Mutating a minibinder against the ribonuclease P protein

The starting design was a 74-residue minibinder modeled against the protein component of ribonuclease P from Eubacteriales.

Target sequence: MSEFITLKDNRDFSRLYRRGKSFVSPVLVTYVIKNKSDNLRFGITTGKKVGKAVKRTRARRVIRAAYYQLYNDLKPGYDFVFVARSKTPFVKSQKVYDAMKNHLESAGVLKK

Starting design: MKLTKKDIRAILKKAVKAGASEQQLQELAFALMMQRYLERNGIKSEKDLSSEQRDVYFDAFMEFVYDEEEDDDQ

The binder's second helix laid Gln23, Gln26, Glu27 and Phe30 along the target's Ser14 to Gly20. Its third helix ran from the target's Asn10, past Tyr17, to a strand surface bearing Val29, Tyr31 and Val83. All structures and outcomes here were computed, and no affinity was measured. Each step mutated the reference, meaning the best binder design so far, and was judged against it.

1. The first step put tryptophan in place of Glu22, which had no steady target contact, and serine in place of Gln26, which hydrogen bonded to the target backbone at Tyr17, Arg18 and Gly20. Under these mutations, predicted affinity went down. The variant could not be placed reliably. Serine may have been too short to reach that backbone, although the tryptophan could also have contributed.

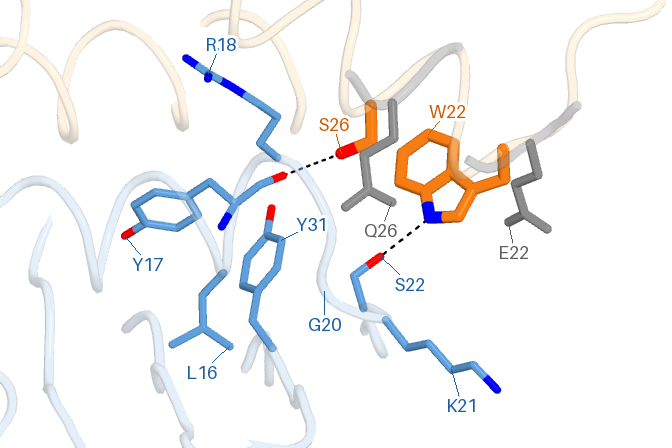
Serine in place of Gln26 and tryptophan in place of Glu22, with old side chains gray, new ones orange, and target residues including Tyr17, Arg18 and Gly20 blue. Only one of the repeated predictions is pictured each time, with dashes for its possible hydrogen bonds; a bond that most other predictions lack is treated as absent in the text.

2. Tyrosine went in place of Met34, which made no lasting contact, and proline in place of Glu46, a loop residue with a hydrogen bond to target Ser14 and a salt bridge to Arg18. Modeling suggested that the pair loosened binding. No dependable pose emerged. Proline can make neither of those side-chain bonds, a plausible cost, but it was not tested alone.

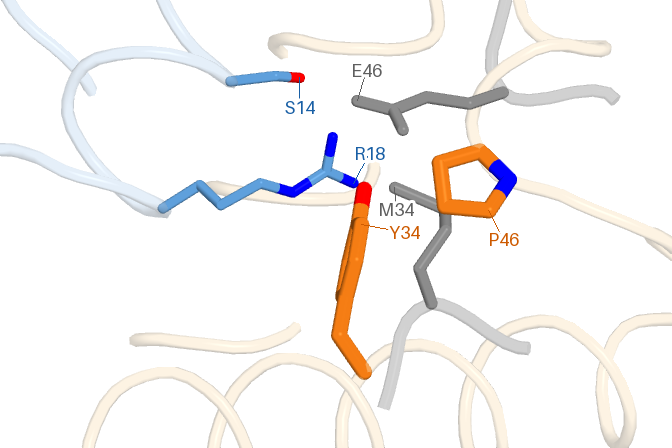
Proline in place of Glu46 and tyrosine in place of Met34, laid onto the reference pose with target Ser14 and Arg18.

3. Methionine went in place of Arg54, which touched target Asn10 and Phe13, and leucine in place of Met62, which lay against Val29, Tyr31 and Val83. The prediction was a large improvement, and this variant became the reference. Met54 rested on target Asn10, as the binder's Phe58 now did too, while Leu62 met target Tyr17, Tyr31 and Val83. Branched, less flexible leucine may have suited this hydrophobic patch, though the credit could not be divided between the mutations.

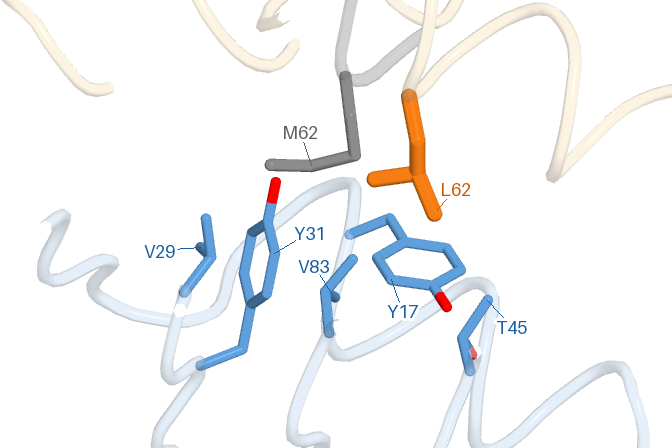
Leucine in place of Met62, among target Tyr17, Val29, Tyr31, Thr45 and Val83.

4. This step put isoleucine in place of Gln26 and lysine in place of Glu27, which had formed a salt bridge with target Arg19. Computed affinity fell. Ile26 only grazed target Ser22 and Tyr31, and Lys27 lay against Arg19. Losing the glutamine's backbone bonds and pairing two positive charges probably outweighed new contacts made by the binder's Gln23 and Glu46.

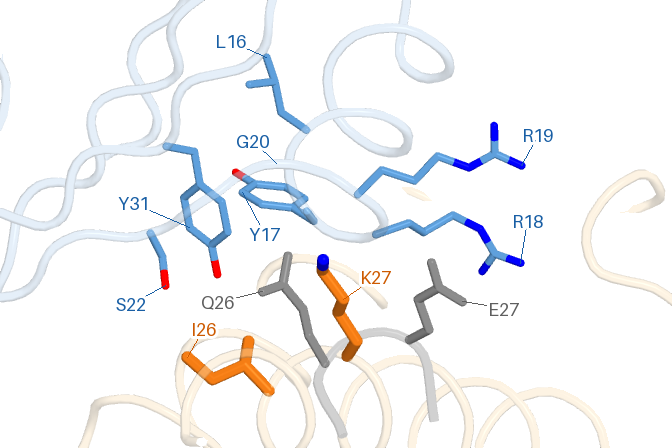
Isoleucine in place of Gln26 and lysine in place of Glu27, near target Arg18, Arg19, Ser22 and Tyr31.

5. Aspartate alone went in place of Gln26, the partner of the target backbone from Tyr17 to Gly20. The model suggested far looser binding than the reference and gave no trustworthy pose. A target helix ends here, and such ends expose carbonyl oxygens. Glutamine can donate hydrogen bonds to them, whereas the shorter, negative aspartate would probably be repelled.

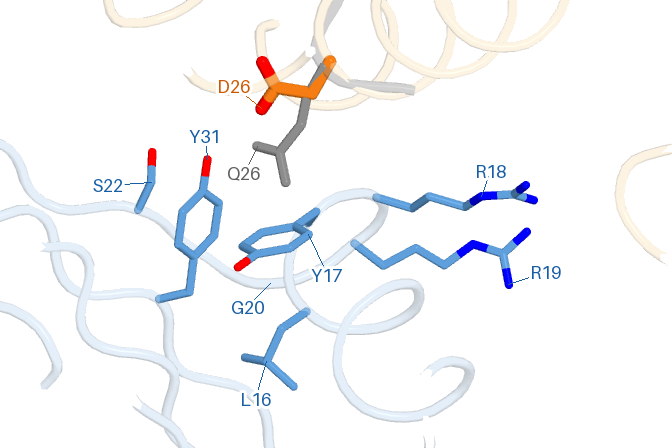
Aspartate in place of Gln26, overlaid on the reference pose beside target Tyr17, Arg18 and Gly20.

6. Lysine was tried in place of the backbone-bonding Gln26, with glutamate in place of Asp55, which just brushed target Asn10. The result was a probable impairment. Lys26 bonded to target Ser22 and the Gly20 backbone but not to Tyr17 or Arg18. Glu55 made no steady contact, and the binder's Glu63 lost a salt bridge to target Lys49. Lysine seemed only a partial substitute for the amide, though either mutation could have been responsible.

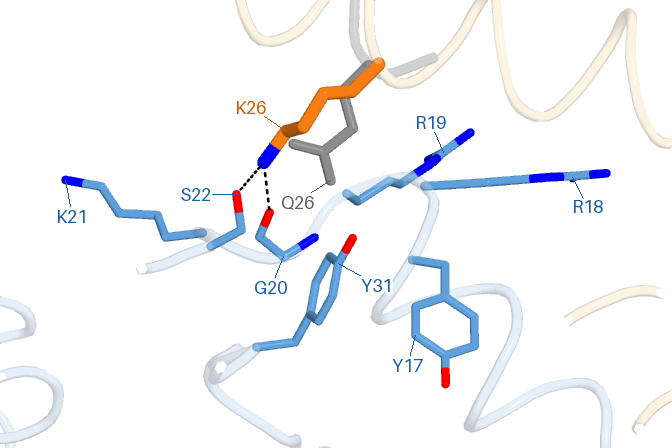
Lysine in place of Gln26, with target Tyr17, Arg18, Gly20 and Ser22.

7. Threonine went in place of Phe58, whose ring lay across target Asn10, Phe13, Ser14 and Tyr17. Under this mutation, expected affinity went down. Thr58 kept target Tyr17 and reached Thr45 but gave up the rest. The small, polar side chain apparently could not cover the face of the target helix as the ring had.

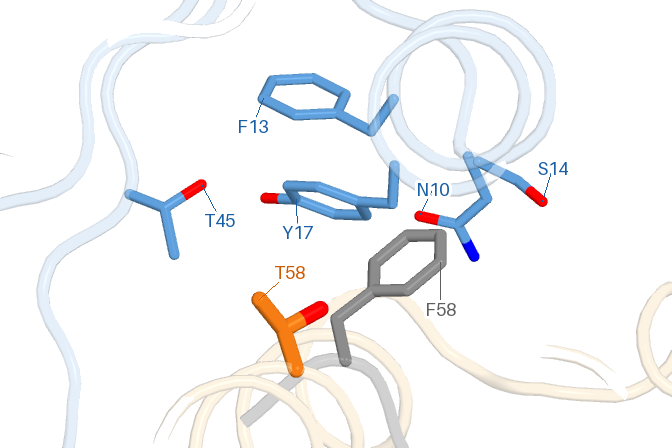
Threonine in place of Phe58, with target Asn10, Phe13, Ser14, Tyr17 and Thr45.

8. Valine went in place of Phe61, which leaned on target Tyr17. The calculation suggested that this greatly loosened binding, and it left the binder's position uncertain. Since valine is also hydrophobic, the size and flat shape of the ring probably mattered, even though it had only one target partner.

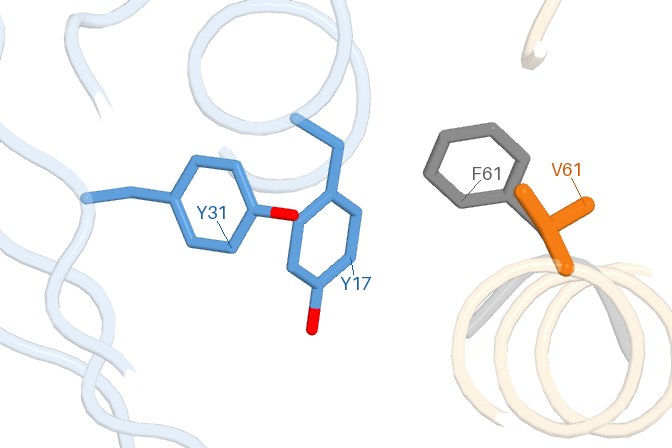
Valine in place of Phe61, beside target Tyr17 and Tyr31.

9. Tyrosine went in place of both Gln23 and Leu62. The glutamine had bonded to the backbone of target Arg18 and touched Arg19, while the leucine had sat against Tyr17, Tyr31 and Val83. A large impairment was predicted, with no credible docked arrangement. Tyrosine may have been too bulky at position 62, but the change at position 23 could have shared the blame.

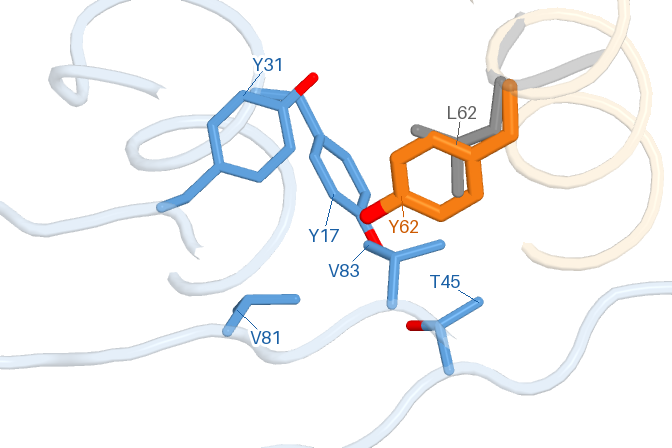
Tyrosine in place of Leu62, laid onto the reference pose among target Tyr17, Tyr31 and Val83.

10. Glutamine alone went in place of Leu62, on the patch formed by target Tyr17, Tyr31 and Val83. Predicted affinity declined. Gln62 touched the same residues and added a hydrogen bond to Tyr31, while the binder's Phe58 lost contact with target Asn10. Burying a polar amide probably cost more than the new bond repaid.

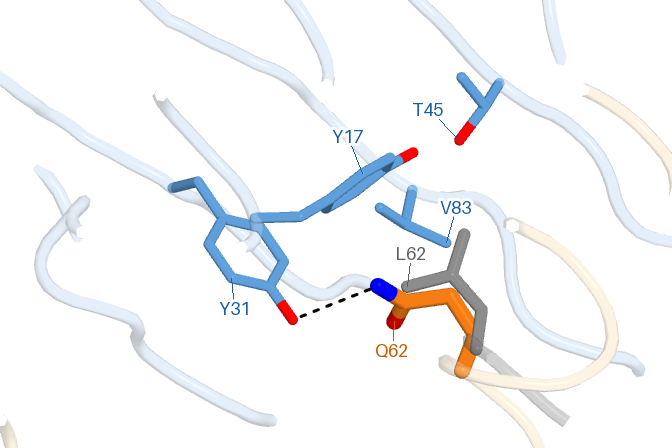
Glutamine in place of Leu62, with target Tyr17, Tyr31, Thr45 and Val83.

11. Tryptophan went in place of Glu27, the salt-bridge partner of target Arg19. The modeled complex suggested weaker binding than the reference. Trp27 lay against target Arg18 instead. As with lysine in step 4, the negative charge was gone, which implied that this arginine-rich edge preferred an acidic neighbor.

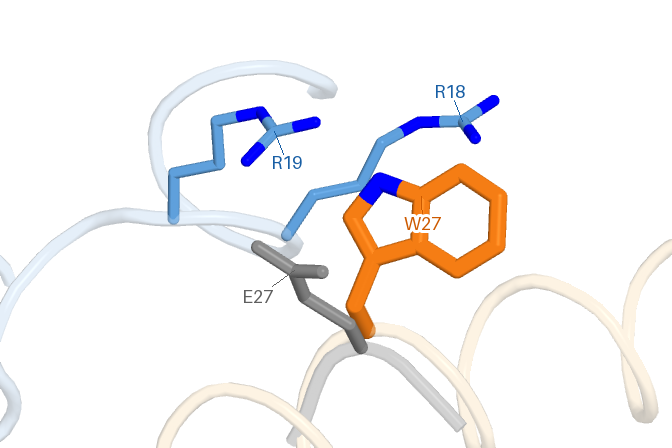
Tryptophan in place of Glu27, beside target Arg18 and Arg19.

12. Phenylalanine went in place of Gln26, which rested on target Arg18 as well as bonding to the nearby backbone. The forecast was a severe impairment. The complex could not be modeled with confidence, but a bulky ring with no hydrogen-bond donor would be expected to leave those backbone groups unsatisfied.

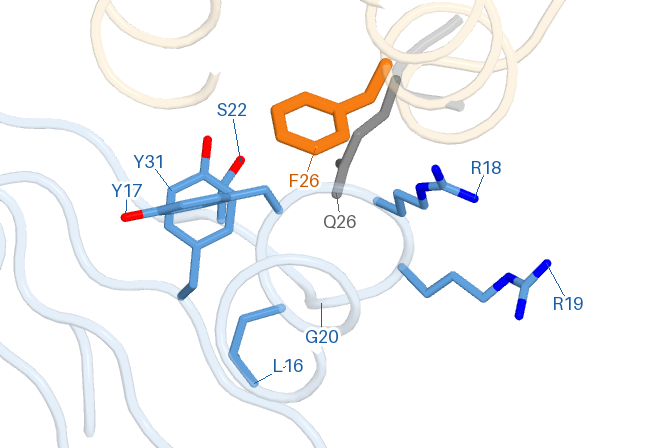
Phenylalanine in place of Gln26, overlaid on the reference pose with target Tyr17, Arg18 and Gly20.

13. This step put phenylalanine in place of Gln23, which bonded to the backbone of target Arg18, and glutamate in place of Asp67, which lightly touched target Arg85. Under the pair, computed affinity dropped. Phe23 lay on target Arg19 and Lys21, and Glu67 reached Lys49. The lost backbone bond was a possible cause, although neither mutation was isolated.

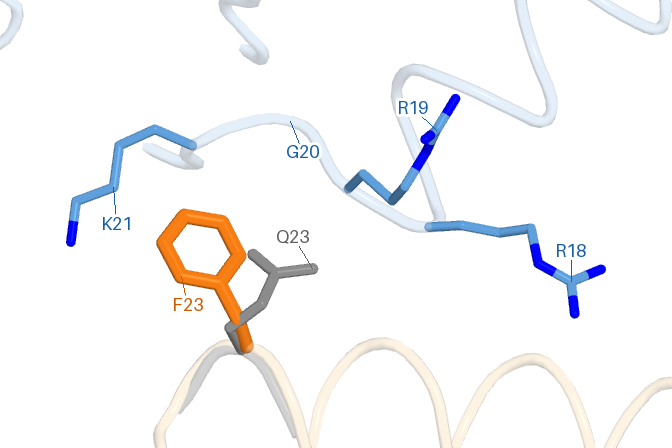
Phenylalanine in place of Gln23, with target Arg18, Arg19, Gly20 and Lys21.

14. Histidine went in place of Tyr66, which contacted target Val24, Val29 and Tyr31 and hydrogen bonded to Tyr31 and, through its own backbone, to Arg85. The modeled complex suggested tighter binding, and the variant became the reference. His66 kept both bonds and the contact with target Val29. The smaller ring may have fitted more easily, but no new contact explained the gain.

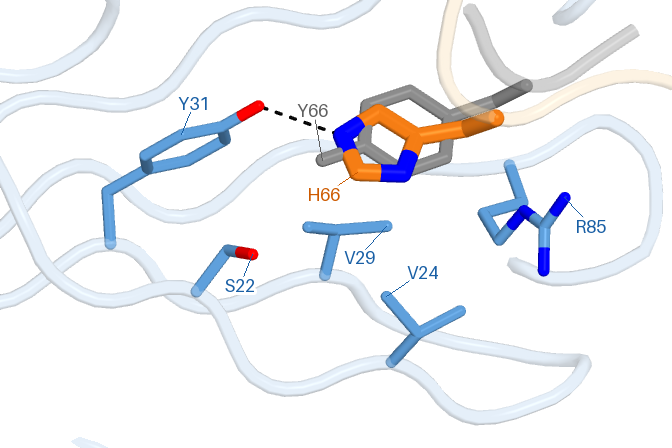
Histidine in place of Tyr66, with target Val24, Val29, Tyr31 and Arg85.

15. Glutamine went in place of Asp55, at the fringe of target Asn10, and glycine in place of Asp67, which in this reference formed a salt bridge with target Arg85. The result was a probable improvement, and both mutations were carried forward. Gln55 still only skimmed Asn10 and Gly67 had no steady partner, but the binder's Ser51 gained backbone and side-chain hydrogen bonds to target Asn10. Either mutation may have acted indirectly, by letting the third helix settle differently.

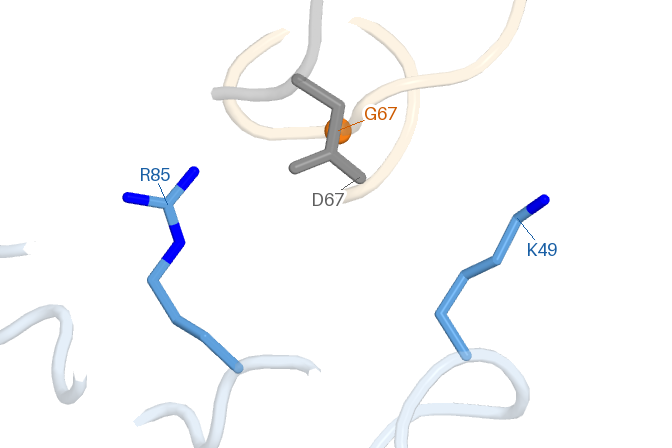
Glycine in place of Asp67, with target Lys49 and Arg85.

16. Tryptophan went in place of Leu62, now nestled among target Tyr17, Tyr31, Thr45 and Val83, and leucine in place of Glu68, which hydrogen bonded to target Ser86. Predicted affinity fell sharply. Trp62 retained only Val83, Leu68 had no steady contact, and the binder's Ser51 lost its side-chain bond to target Asn10. New contacts from the binder's Glu46 and Glu70 did not compensate. Tryptophan probably overfilled the site, though the loss at position 68 may also have counted.

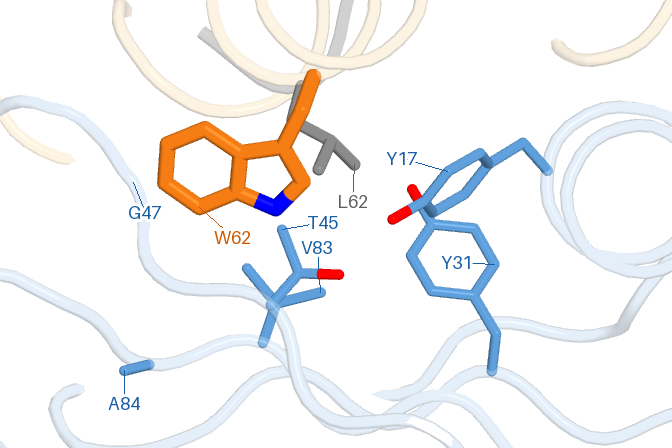
Tryptophan in place of Leu62, among target Tyr17, Tyr31, Thr45 and Val83.

17. Proline went in place of Asn41, which had no regular target partner, and alanine in place of Ser51, which bonded to target Asn10. The model suggested that the pair loosened binding. Ala51 kept only the backbone bond, while the binder's Glu68 gained contacts with target Arg85 and Ser86. The missing hydroxyl, a proline straining the second helix, or both could have accounted for the decline.

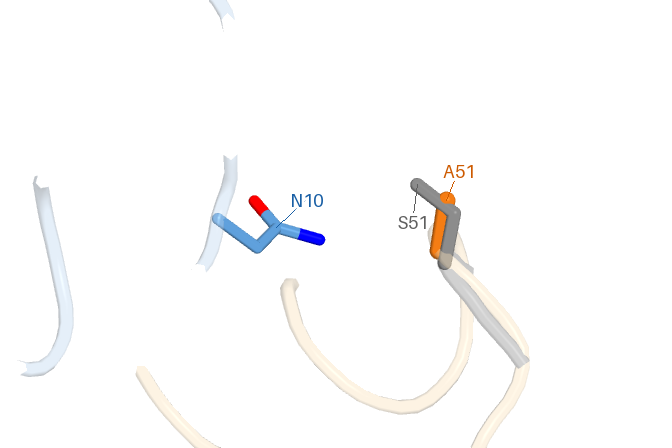
Alanine in place of Ser51, beside target Asn10.

The best design overall came from step 15. It carried Met54, Gln55, Leu62, His66 and Gly67, had a confidently modeled interface, and was predicted to bind far better than the start.

Final design: MKLTKKDIRAILKKAVKAGASEQQLQELAFALMMQRYLERNGIKSEKDLSSEQMQVYFDAFLEFVHGEEEDDDQ

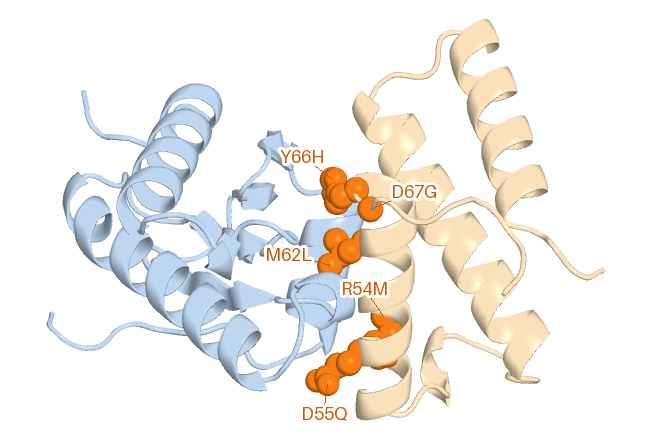
The whole final complex, with the target pale blue, the binder pale orange, and side chains that differ from the start as orange spheres.

Taken together, the predictions favored a binder with a closely fitted hydrophobic center and a polar rim. At the center, they favored phenylalanines at binder positions 58 and 61, against target Tyr17, and a medium-sized nonpolar residue, leucine, at position 62. At the rim, they favored glutamine at 26 to bond with the target backbone, glutamate at 27 beside target Arg19, and histidine over tyrosine at 66, next to target Tyr31. Support for the binder's Gln23, Glu46, Ser51, Met54, Gln55, Gly67 and Glu68 came only from paired mutations and was less certain. The changes to avoid were shrinking either central ring, making position 62 polar or, probably, bulky, removing the acid at 27, and giving up the amide at 26, where every replacement tried, alone or in a pair, was predicted to weaken binding.